# Designing an antibody Fv against an Acinetobacter DUF1496 protein

The target is a DUF1496 domain-containing protein from Acinetobacter.

Target sequence: MMLGLIIFSPMAHAKNETWLAGTRYKGQLTIPMGNQTLLWKCNGSVCRVSGSFTHTLSLEACQALVKRTGPLRFFKNTQGKIWTYNSKELAECNKTAR

Starting Fv, numbered sequentially along each chain: VH: QVQLVQSGAEVKKPGASVKVSCKAFGYTFTDYLIHWVRQAPGQGLEWVGWIDPGNGDTNYAQKFQGRVTMTRDTSISTAYMELSRLRSDDTAVYYCARLDDELFALDIWGQGTMVTVSS VL: DIQMTQSPSSVSASVGDRVTIACRASESVFVFLNWYQQRPGKAPQLLIYAATNLESGVPSRFSGSGSGTDFTLTINSLQPEDFATYYCQQNFGKYWTFGGGTKLEIK

In silico complex, binder last:
Amino acid sequence: MMLGLIIFSPMAHAKNETWLAGTRYKGQLTIPMGNQTLLWKCNGSVCRVSGSFTHTLSLEACQALVKRTGPLRFFKNTQGKIWTYNSKELAECNKTAR
Amino acid sequence: QVQLVQSGAEVKKPGASVKVSCKAFGYTFTDYLIHWVRQAPGQGLEWVGWIDPGNGDTNYAQKFQGRVTMTRDTSISTAYMELSRLRSDDTAVYYCARLDDELFALDIWGQGTMVTVSS
Amino acid sequence: DIQMTQSPSSVSASVGDRVTIACRASESVFVFLNWYQQRPGKAPQLLIYAATNLESGVPSRFSGSGSGTDFTLTINSLQPEDFATYYCQQNFGKYWTFGGGTKLEIK
């Protein structure tokens, strides 16, 4: 023994938010967002990503995602924030879709 | 190994408050939302709300706004639900349950706490 | 709030039977629909998540189907341990809601 174990986490905080997006895309997408990289996992109905996010939704994240997936049917978190087809935010996001 | 253990049964009079505890074991407490669900005798499940143990944020069903308070103590990995101004129709088993973000479902449930409100 | 309507409220069946339980949402919940099993005197247990996916350890005789507003839980070849109450639950909205439950009883 004699060795102290010092374990440094490169993340100051574990994942505490999940975003979910409605799309038919299937696969994994690595999308840069500022100094982070978001790994979206998509199963043909929903894309999901977890990270140290606020309890709000990000228009920038939505726009970056739709450039790869096409338009979303919804964009939401697990804590009650939802953009669906009647939302100005989702409409704005989907304008950047490819 | 992963489990939620709740405090024991409570008997209360109308107008009182009750505080139920839910202690987490075998996982990182602050990584998962804790939901509260109740079930009156012979009745179905009713969602009460959730707490994020990482930051203390809450979301309460409309029916319980103003009467329920959810808190946590991260040093002992314990969530709490307090229901005030109790009525006889608050008699129920109160469950805590963990939300798994990958499943987006309540994957681990506590054993339940019976709260009886009687005159 | 999104209302969840389960039918039937109860069903009597024999070991070996095939049983279906329906759940209808008052508005689209997409695939955000879970199923829970509750045996008498026990806490609920997760059975199916995201409408169609079996939780780990759940026997393959259970299956879920549907999306949008109409969902079905199917149990093939009923076993004695399957006599319980089943709840659907939506988690699309800000406020979560459960169906009223379906009690499955031995005939």
């Amino acid at each position: 023994m004699m060795l102290g174990l010092i374990i440094f986490s490169p993340m100051a905080h574990a994942k505490n938010e999940t975003w979910l997006a409605g799309t038919r895309y299937k696969g994994q997408l690595t999308i840069p967002m500022g100094n982070q990289t978001l790994l979206w996992k998509c199963n043909g109905s929903v894309c999901r990503v977890s990270g140290s996010f606020t309890h709000t939704l990000s228009l920038e994240a939505c726009q970056a995602l739709v450039k790869r997936t096409g338009p979303l049917r919804f964009f939401k978190n697990t804590q009650g924030k939802i953009w669906t087809y009647n939302s100005k935010e989702l409409a704005e996001c989907n304008k950047t879709a490819r | 190994q992963v489990q939620l253990v709740q405090s024991g049964a409570e008997v209360k009079k109308p107008g009182a408050s009750v505080k139920v505890s839910c202690k987490a074991f075998g996982y990182t407490f602050t990584d998962y939302l804790i939901h509260w669900v109740r079930q009156a005798p012979g009745q179905g499940l009713e969602w009460v709300g959730w707490i994020d143990p990482g930051n203390g944020d809450t979301n309460y069903a409309q029916k319980f706004q103003g009467r329920v308070t959810m808190t946590r103590d991260t040093s002992i990995s314990t969530a709490y639900m307090e229901l005030s101004r109790l009525r006889s129709d608050d008699t129920a088993v109160y469950y805590c349950a963990r939300l798994d973000d990958e499943l987006f479902a309540l994957d681990i449930w506590g054993q339940g706490t019976m709260v009886t409100v009687s005159s | 709030d999104i209302q969840m309507t389960q039918s039937p409220s109860s069903v009597s069946a024999s070991v070996g039977d095939r049983v279906t339980i329906a759940c209808r949402a008052s508005e689209s919940v997409f695939v955000f629909l879970n199923w829970y099993q509750q045996r008498p005197g026990k806490a609920p247990q997760l059975l199916i998540y995201a409408a169609t996916n079996l939780e780990s350890g759940v026997p393959s005789r259970f299956s879920g189907s549907g999306s949008g507003t109409d969902f079905t839980l199917t149990i093939n070849s009923l076993q004695p341990e399957d006599f319980a109450t089943y709840y659907c639950q939506q988690n699309f909205g800000k406020y979560w809601t459960f169906g009223g439950g379906t009690k499955l009883e031995i005939k």

All structures and binding outcomes here are predictions, with no measured affinities behind them.

## Trial 1: VL F92M

VL F92M underperforms the starting design, our first parent, in silico. VL Phe92 lies against target Phe74, Lys76 and Ile82 and makes a backbone hydrogen bond to Lys76. With methionine, no reliable binding pose emerges. A flexible chain may be a poor substitute for a flat, rigid ring on this surface.

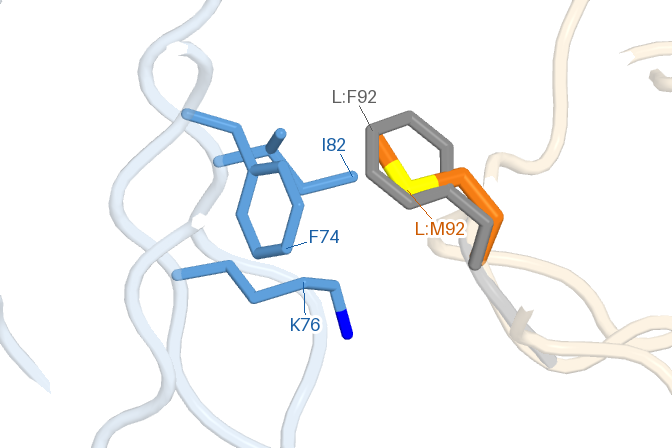
VL F92M overlaid on the parent's pose near target Phe74, Lys76 and Ile82, with the old side chain gray, the new one orange and target residues blue. Each close-up shows one of several predicted models, with close polar atoms joined by dashes; the text counts only contacts that most of the models share.

## Trial 2: VH D57Q, VH D101Y and VL F92N

Together, VH D57Q, VH D101Y and VL F92N underperform the parent. Beforehand, VH Asp57 hydrogen-bonds to target His55, VH Asp101 bonds to target Thr18 and Arg48, and VL Phe92 supplies its ring. The variant cannot be placed with confidence. Losing the ring is a plausible cause, given trial 1, but the effects are not separable.

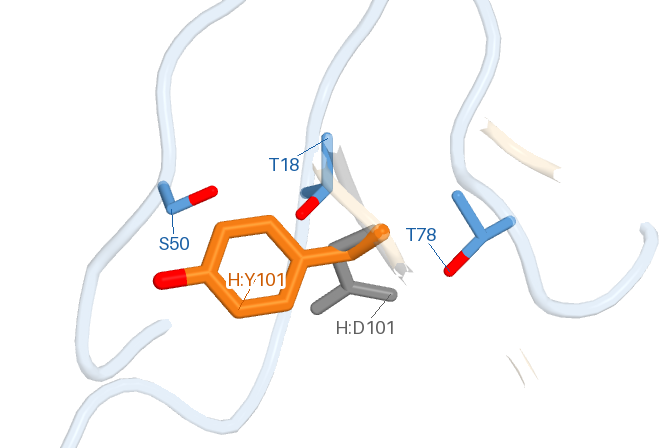
VH D101Y overlaid on the parent's pose, with target Thr18, Ser50 and Thr78.

## Trial 3: VH L33Y

With VH L33Y, the design underperforms in silico. The leucine, in CDR-H1, only grazes target Thr78 and Gln79, and the tyrosine variant has no dependable pose. Light contact need not mean spare room, and the ring may be too bulky here.

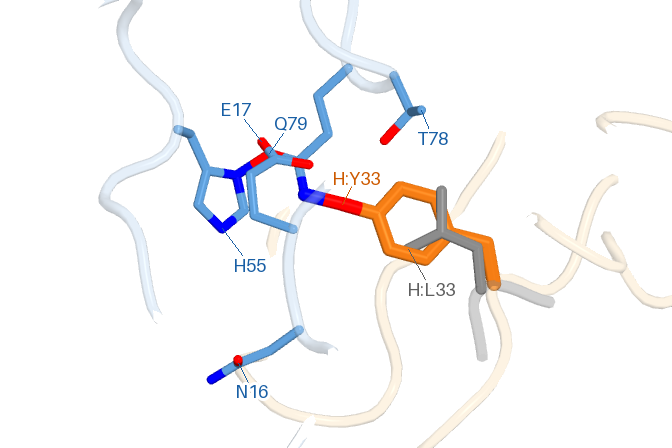
VH L33Y with target Asn16, Glu17, His55, Thr78 and Gln79.

## Trial 4: VH D52H, VH D101E and VL N91S

The combination of VH D52H, VH D101E and VL N91S outperforms the parent by a wide margin and replaces it.

In CDR-H3, VH Glu101 keeps the aspartate's hydrogen bond to target Thr18 and its backbone bond to Arg48. Longer by a methylene, it also bonds to and rests against target Thr78. VH His52 gives up a hydrogen bond to target Gln79, but removes a negative charge that sat close to target Glu17. VL residue 91 only brushes target Lys76 in either form.

Better reach and less repulsion could both contribute, though no mutation is isolated. The gain comes despite lost contacts between VH Asn55 and target His55, VH Phe104 and target Leu20, and VL Phe32 and target Lys76.

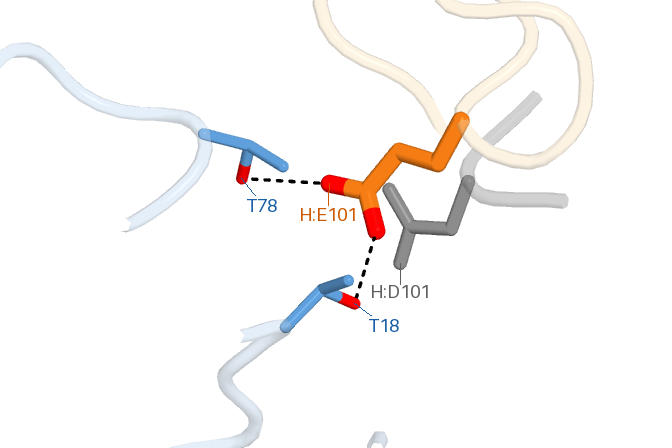
VH D101E with target Thr18 and Thr78.

## Trial 5: VH D31H, VH D57K and VL F32L

Adding VH D31H, VH D57K and VL F32L gives a variant that underperforms the new parent. VL Phe32 covers a hydrophobic patch of target Leu20, Val46 and Phe74, whereas leucine reaches only Phe74. The pose shifts, and VH Glu101 loses its hold on target Thr78. VH residues 31 and 57 make little or no contact before or after, so suspicion falls on the smaller side chain at VL 32.

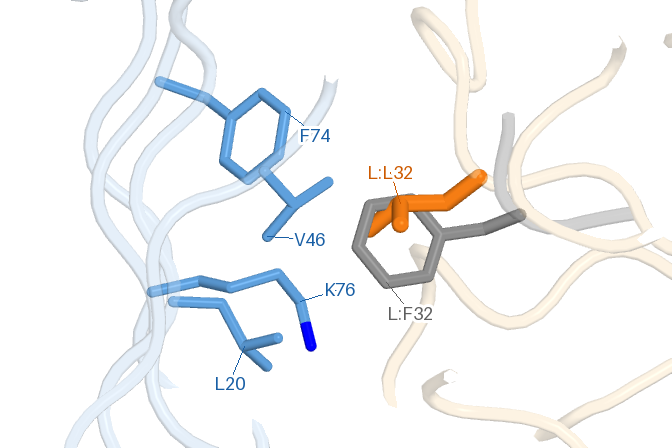
VL F32L with target Leu20, Val46, Phe74 and Lys76.

## Trial 6: VH H52D, VH E101D and VL S91T

VH H52D, VH E101D and VL S91T underperform heavily in silico, leaving no credible pose. The VH mutations restore the starting aspartates, while threonine replaces a serine that hardly meets target Lys76. Renewed repulsion from target Glu17 and a shorter reach toward Thr78 would fit trial 4, although the VL mutation may also matter.

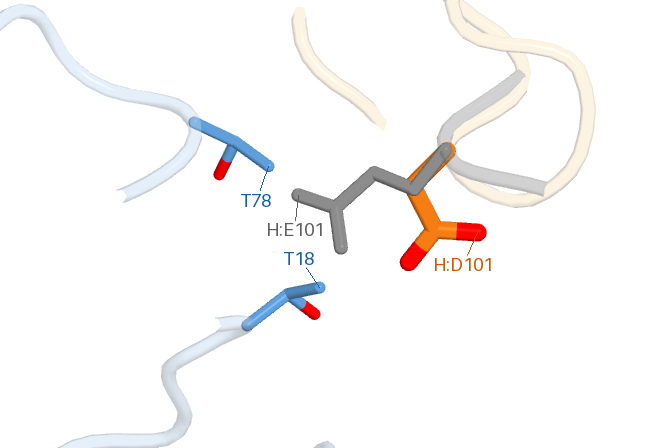
VH E101D overlaid on the parent's pose, with target Thr18 and Thr78.

## Trial 7: VL F92W

On its own, VL F92W greatly underperforms the parent. The phenylalanine sits among target Phe74, Lys76, Ile82 and Thr84, and with tryptophan the binding arrangement becomes uncertain. Being aromatic is apparently not enough, perhaps because the larger indole does not fit.

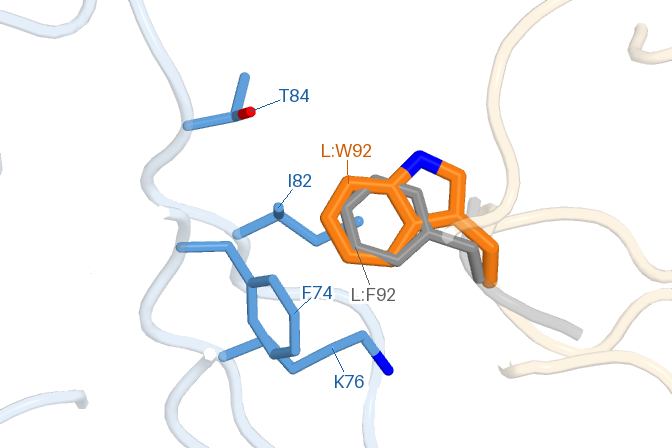
VL F92W with target Phe74, Lys76, Ile82 and Thr84.

## Trial 8: VH D31H

VH D31H performs on a par with the parent and is not kept. Neither aspartate nor histidine makes a lasting target contact. This mutation is therefore an unlikely source of the loss in trial 5.

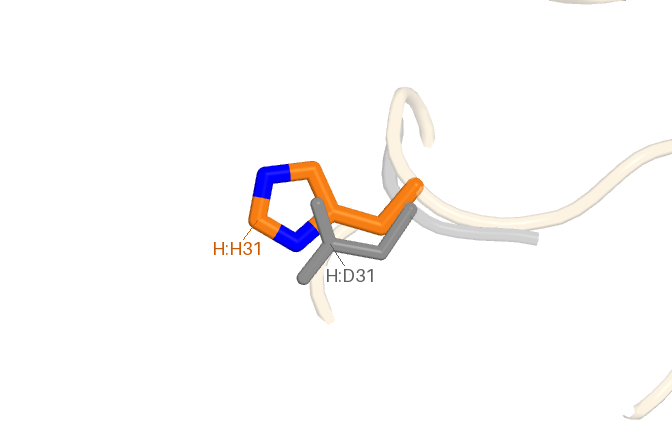
VH D31H, with no target residue near enough to draw.

## Trial 9: VH F104Y, VL S91R and VL F92S

A variant carrying VH F104Y, VL S91R and VL F92S underperforms by a large margin. In the parent, VH Phe104 leans on target Thr78, VL Ser91 skims target Lys76, and VL Phe92 covers the surface around target Phe74. The variant has no trustworthy pose. Removing the VL ring could be enough to explain this, and arginine near target Lys76 may add repulsion.

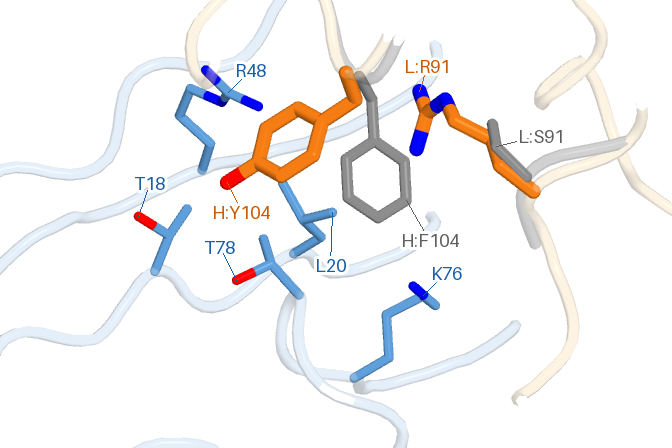
VH F104Y and VL S91R overlaid on the parent's pose, with target Thr18, Leu20, Arg48, Lys76 and Thr78.

## Trial 10: VH D57K

Tested alone, VH D57K outperforms the parent in silico and is carried forward. The aspartate, in CDR-H2, makes only glancing contact with target Lys15 and Gln79. Lysine, a long hydrogen-bond donor, reaches the backbone of Gln79, and VH His52 now settles against the same residue. These contacts probably explain the gain.

Trial 5 now reads more clearly. On the same parent, VH D31H is neutral and VH D57K helps, which leaves VL F32L as the likely liability. A harmful mutation can conceal a useful one.

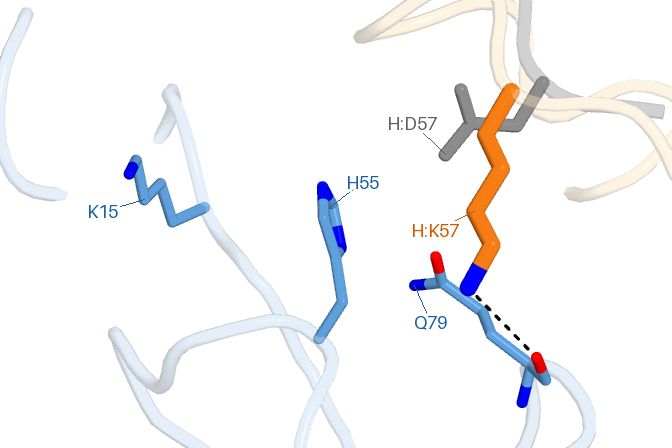
VH D57K with target Lys15, His55 and Gln79.

## Trial 11: VL F92L

VL F92L sharply underperforms the updated parent. The ring's packing against target Phe74, Lys76, Ile82 and Thr84 gives way to a complex that cannot be modelled confidently. Methionine, tryptophan and leucine have each now fallen short alone, suggesting that this site needs phenylalanine's shape as well as its hydrophobicity.

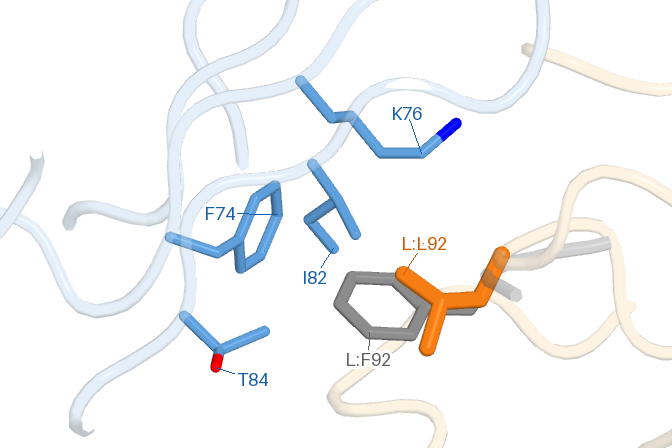
VL F92L with target Phe74, Lys76, Ile82 and Thr84.

## Trial 12: VH L103E

With VH L103E, performance is essentially unchanged, and the parent stays. Although the position lies in CDR-H3 between contacting residues, neither leucine nor glutamate steadily engages the target. That is presumably why such a large chemical change is tolerated.

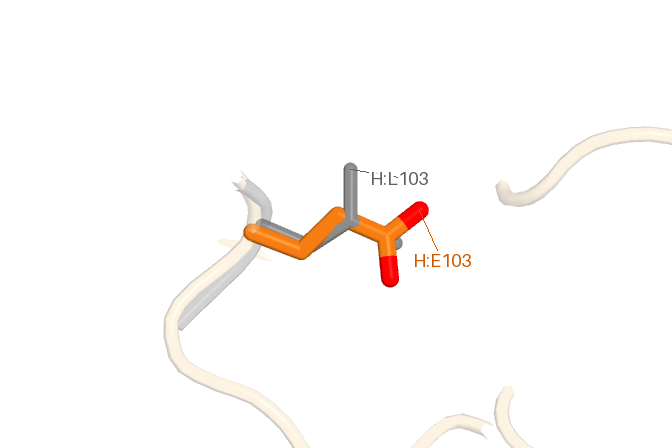
VH L103E, with no target residue close enough to show.

## Trial 13: VH K57E

The charge reversal VH K57E underperforms in silico. The hydrogen bond to the backbone of target Gln79 disappears, as does the packing of VH His52 on that residue. A new contact between VL Lys94 and target Gly80 does not compensate. Like the original aspartate, a charged glutamate side chain cannot donate a hydrogen bond, which may be why both trail lysine.

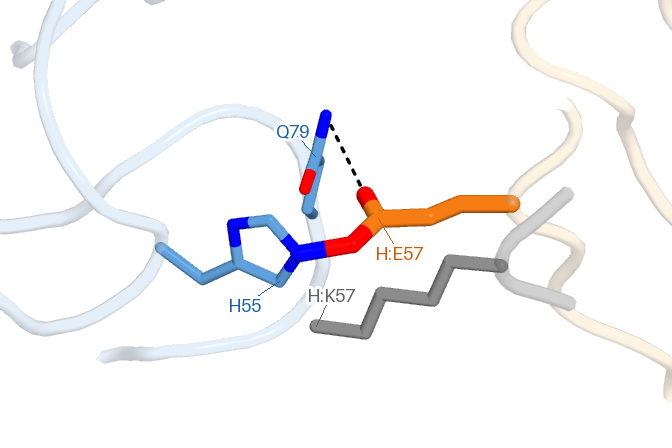
VH K57E with target His55 and Gln79.

## Trial 14: VH L33N, VH F104I and VL K94V

Introduced together, VH L33N, VH F104I and VL K94V outperform the parent, and all are carried forward.

Where leucine only skimmed target Thr78, VH Asn33 hydrogen-bonds to target Gln79. A compact polar group may suit this spot better than the tyrosine of trial 3. VH Ile104 preserves the phenylalanine's contacts with target Leu20 and Thr78. VL Val94 makes hydrophobic contact with target Ile82, which lysine scarcely reached.

Nearby, VH Glu101 gains a hydrogen bond to target Gln79, and VH Glu102 a backbone bond to target Arg48. Packing is lost between VH His52 and target Gln79, and between VL Val31 and target Ser45. The credit belongs to the set as a whole.

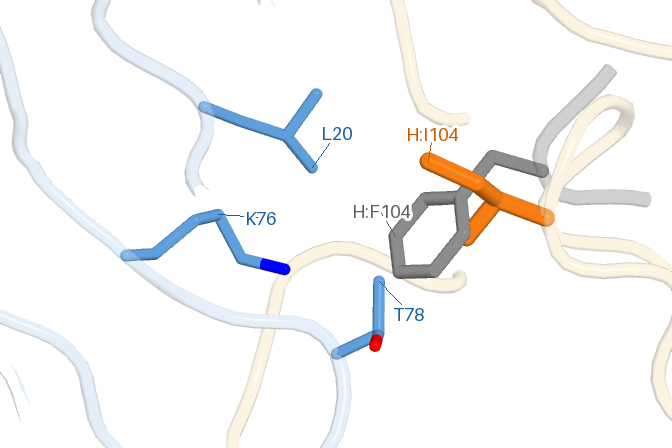
VH F104I with target Leu20, Lys76 and Thr78.

## Trial 15: VL N53F

VL N53F underperforms the new parent. This CDR-L2 position has no persistent target contact as either asparagine or phenylalanine, so the contacts do not explain the result.

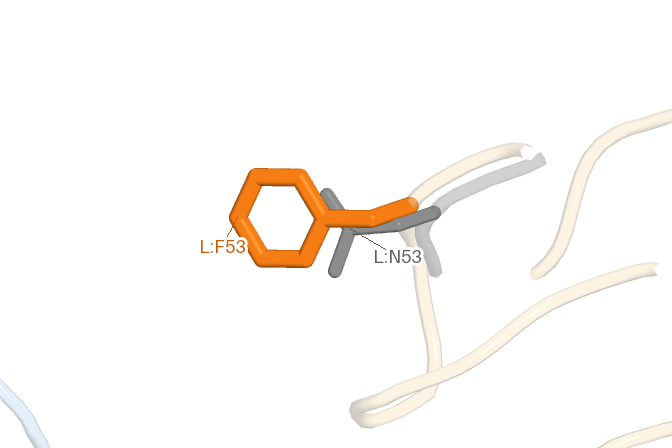
VL N53F, with no target residue within drawing range.

## Trial 16: VH D31H, VH Y32N and VH I104E

With VH D31H, Y32N and I104E, the design underperforms in silico. VH Glu104 still meets target Leu20 but loses Thr78. VH Glu101 loses its packing on target Thr78 and its bond to Gln79, and the salt bridge from VH Glu102 to target Arg48 breaks. Another carboxylate in this acidic loop, beside a hydrophobic target residue, may unsettle it, though that mutation is not tested alone.

VH His31 trades the aspartate's faint contact with target Lys15 for packing on His13, and VL Val31 regains target Ser45, but these gains fall short. VH residue 32 makes no steady contact either way.

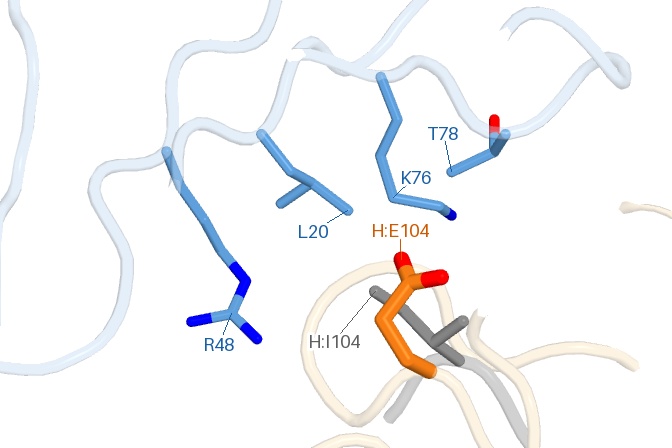
VH I104E with target Leu20, Arg48, Lys76 and Thr78.

## The final design

The best design is that of trial 14, carrying VH L33N, D52H, D57K, D101E and F104I with VL N91S and K94V. It far outperforms the start in silico, although its predicted interface is only moderately confident.

Final sequences: VH: QVQLVQSGAEVKKPGASVKVSCKAFGYTFTDYNIHWVRQAPGQGLEWVGWIHPGNGKTNYAQKFQGRVTMTRDTSISTAYMELSRLRSDDTAVYYCARLDEELIALDIWGQGTMVTVSS VL: DIQMTQSPSSVSASVGDRVTIACRASESVFVFLNWYQQRPGKAPQLLIYAATNLESGVPSRFSGSGSGTDFTLTINSLQPEDFATYYCQQSFGVYWTFGGGTKLEIK

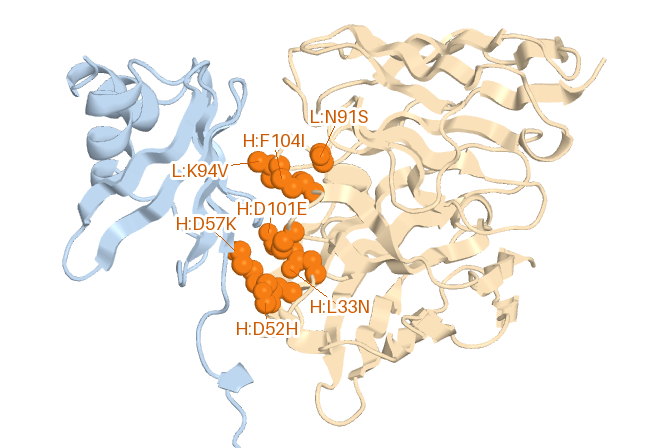
The whole final complex, with the target pale blue, the binder pale orange and side chains that differ from the start as orange spheres.

## What this target wants from a binder

On VL, the predictions favor phenylalanines gathered around target Phe74. VL Phe92 has the strongest support, since every replacement tried underperforms. VL Phe32 extends the packing to target Leu20 and Val46, while VL Phe30, never varied, also meets target Arg73. A small hydrophobic residue at VL 94 appears to suit target Ile82.

On VH, they favor a polar network around target Thr78, Gln79 and Arg48, made by Asn33, Glu101 and Glu102. Hydrophobic VH Ile104 rests on target Leu20 and Thr78, and the unvaried VH Trp50 on Gln79. Lysine is preferred at VH 57 and is the only gain shown in isolation, although its backbone bond is not among the final design's modelled contacts. The other retained mutations are supported only as groups.

The predictions argue against replacing VL Phe92, placing a bulky ring at VH 33 or VL 53, and putting an acid at VH 57. More tentatively, they disfavor shrinking VL Phe32, shortening VH Glu101, and placing negative charge at VH 104 or at VH 52 near target Glu17.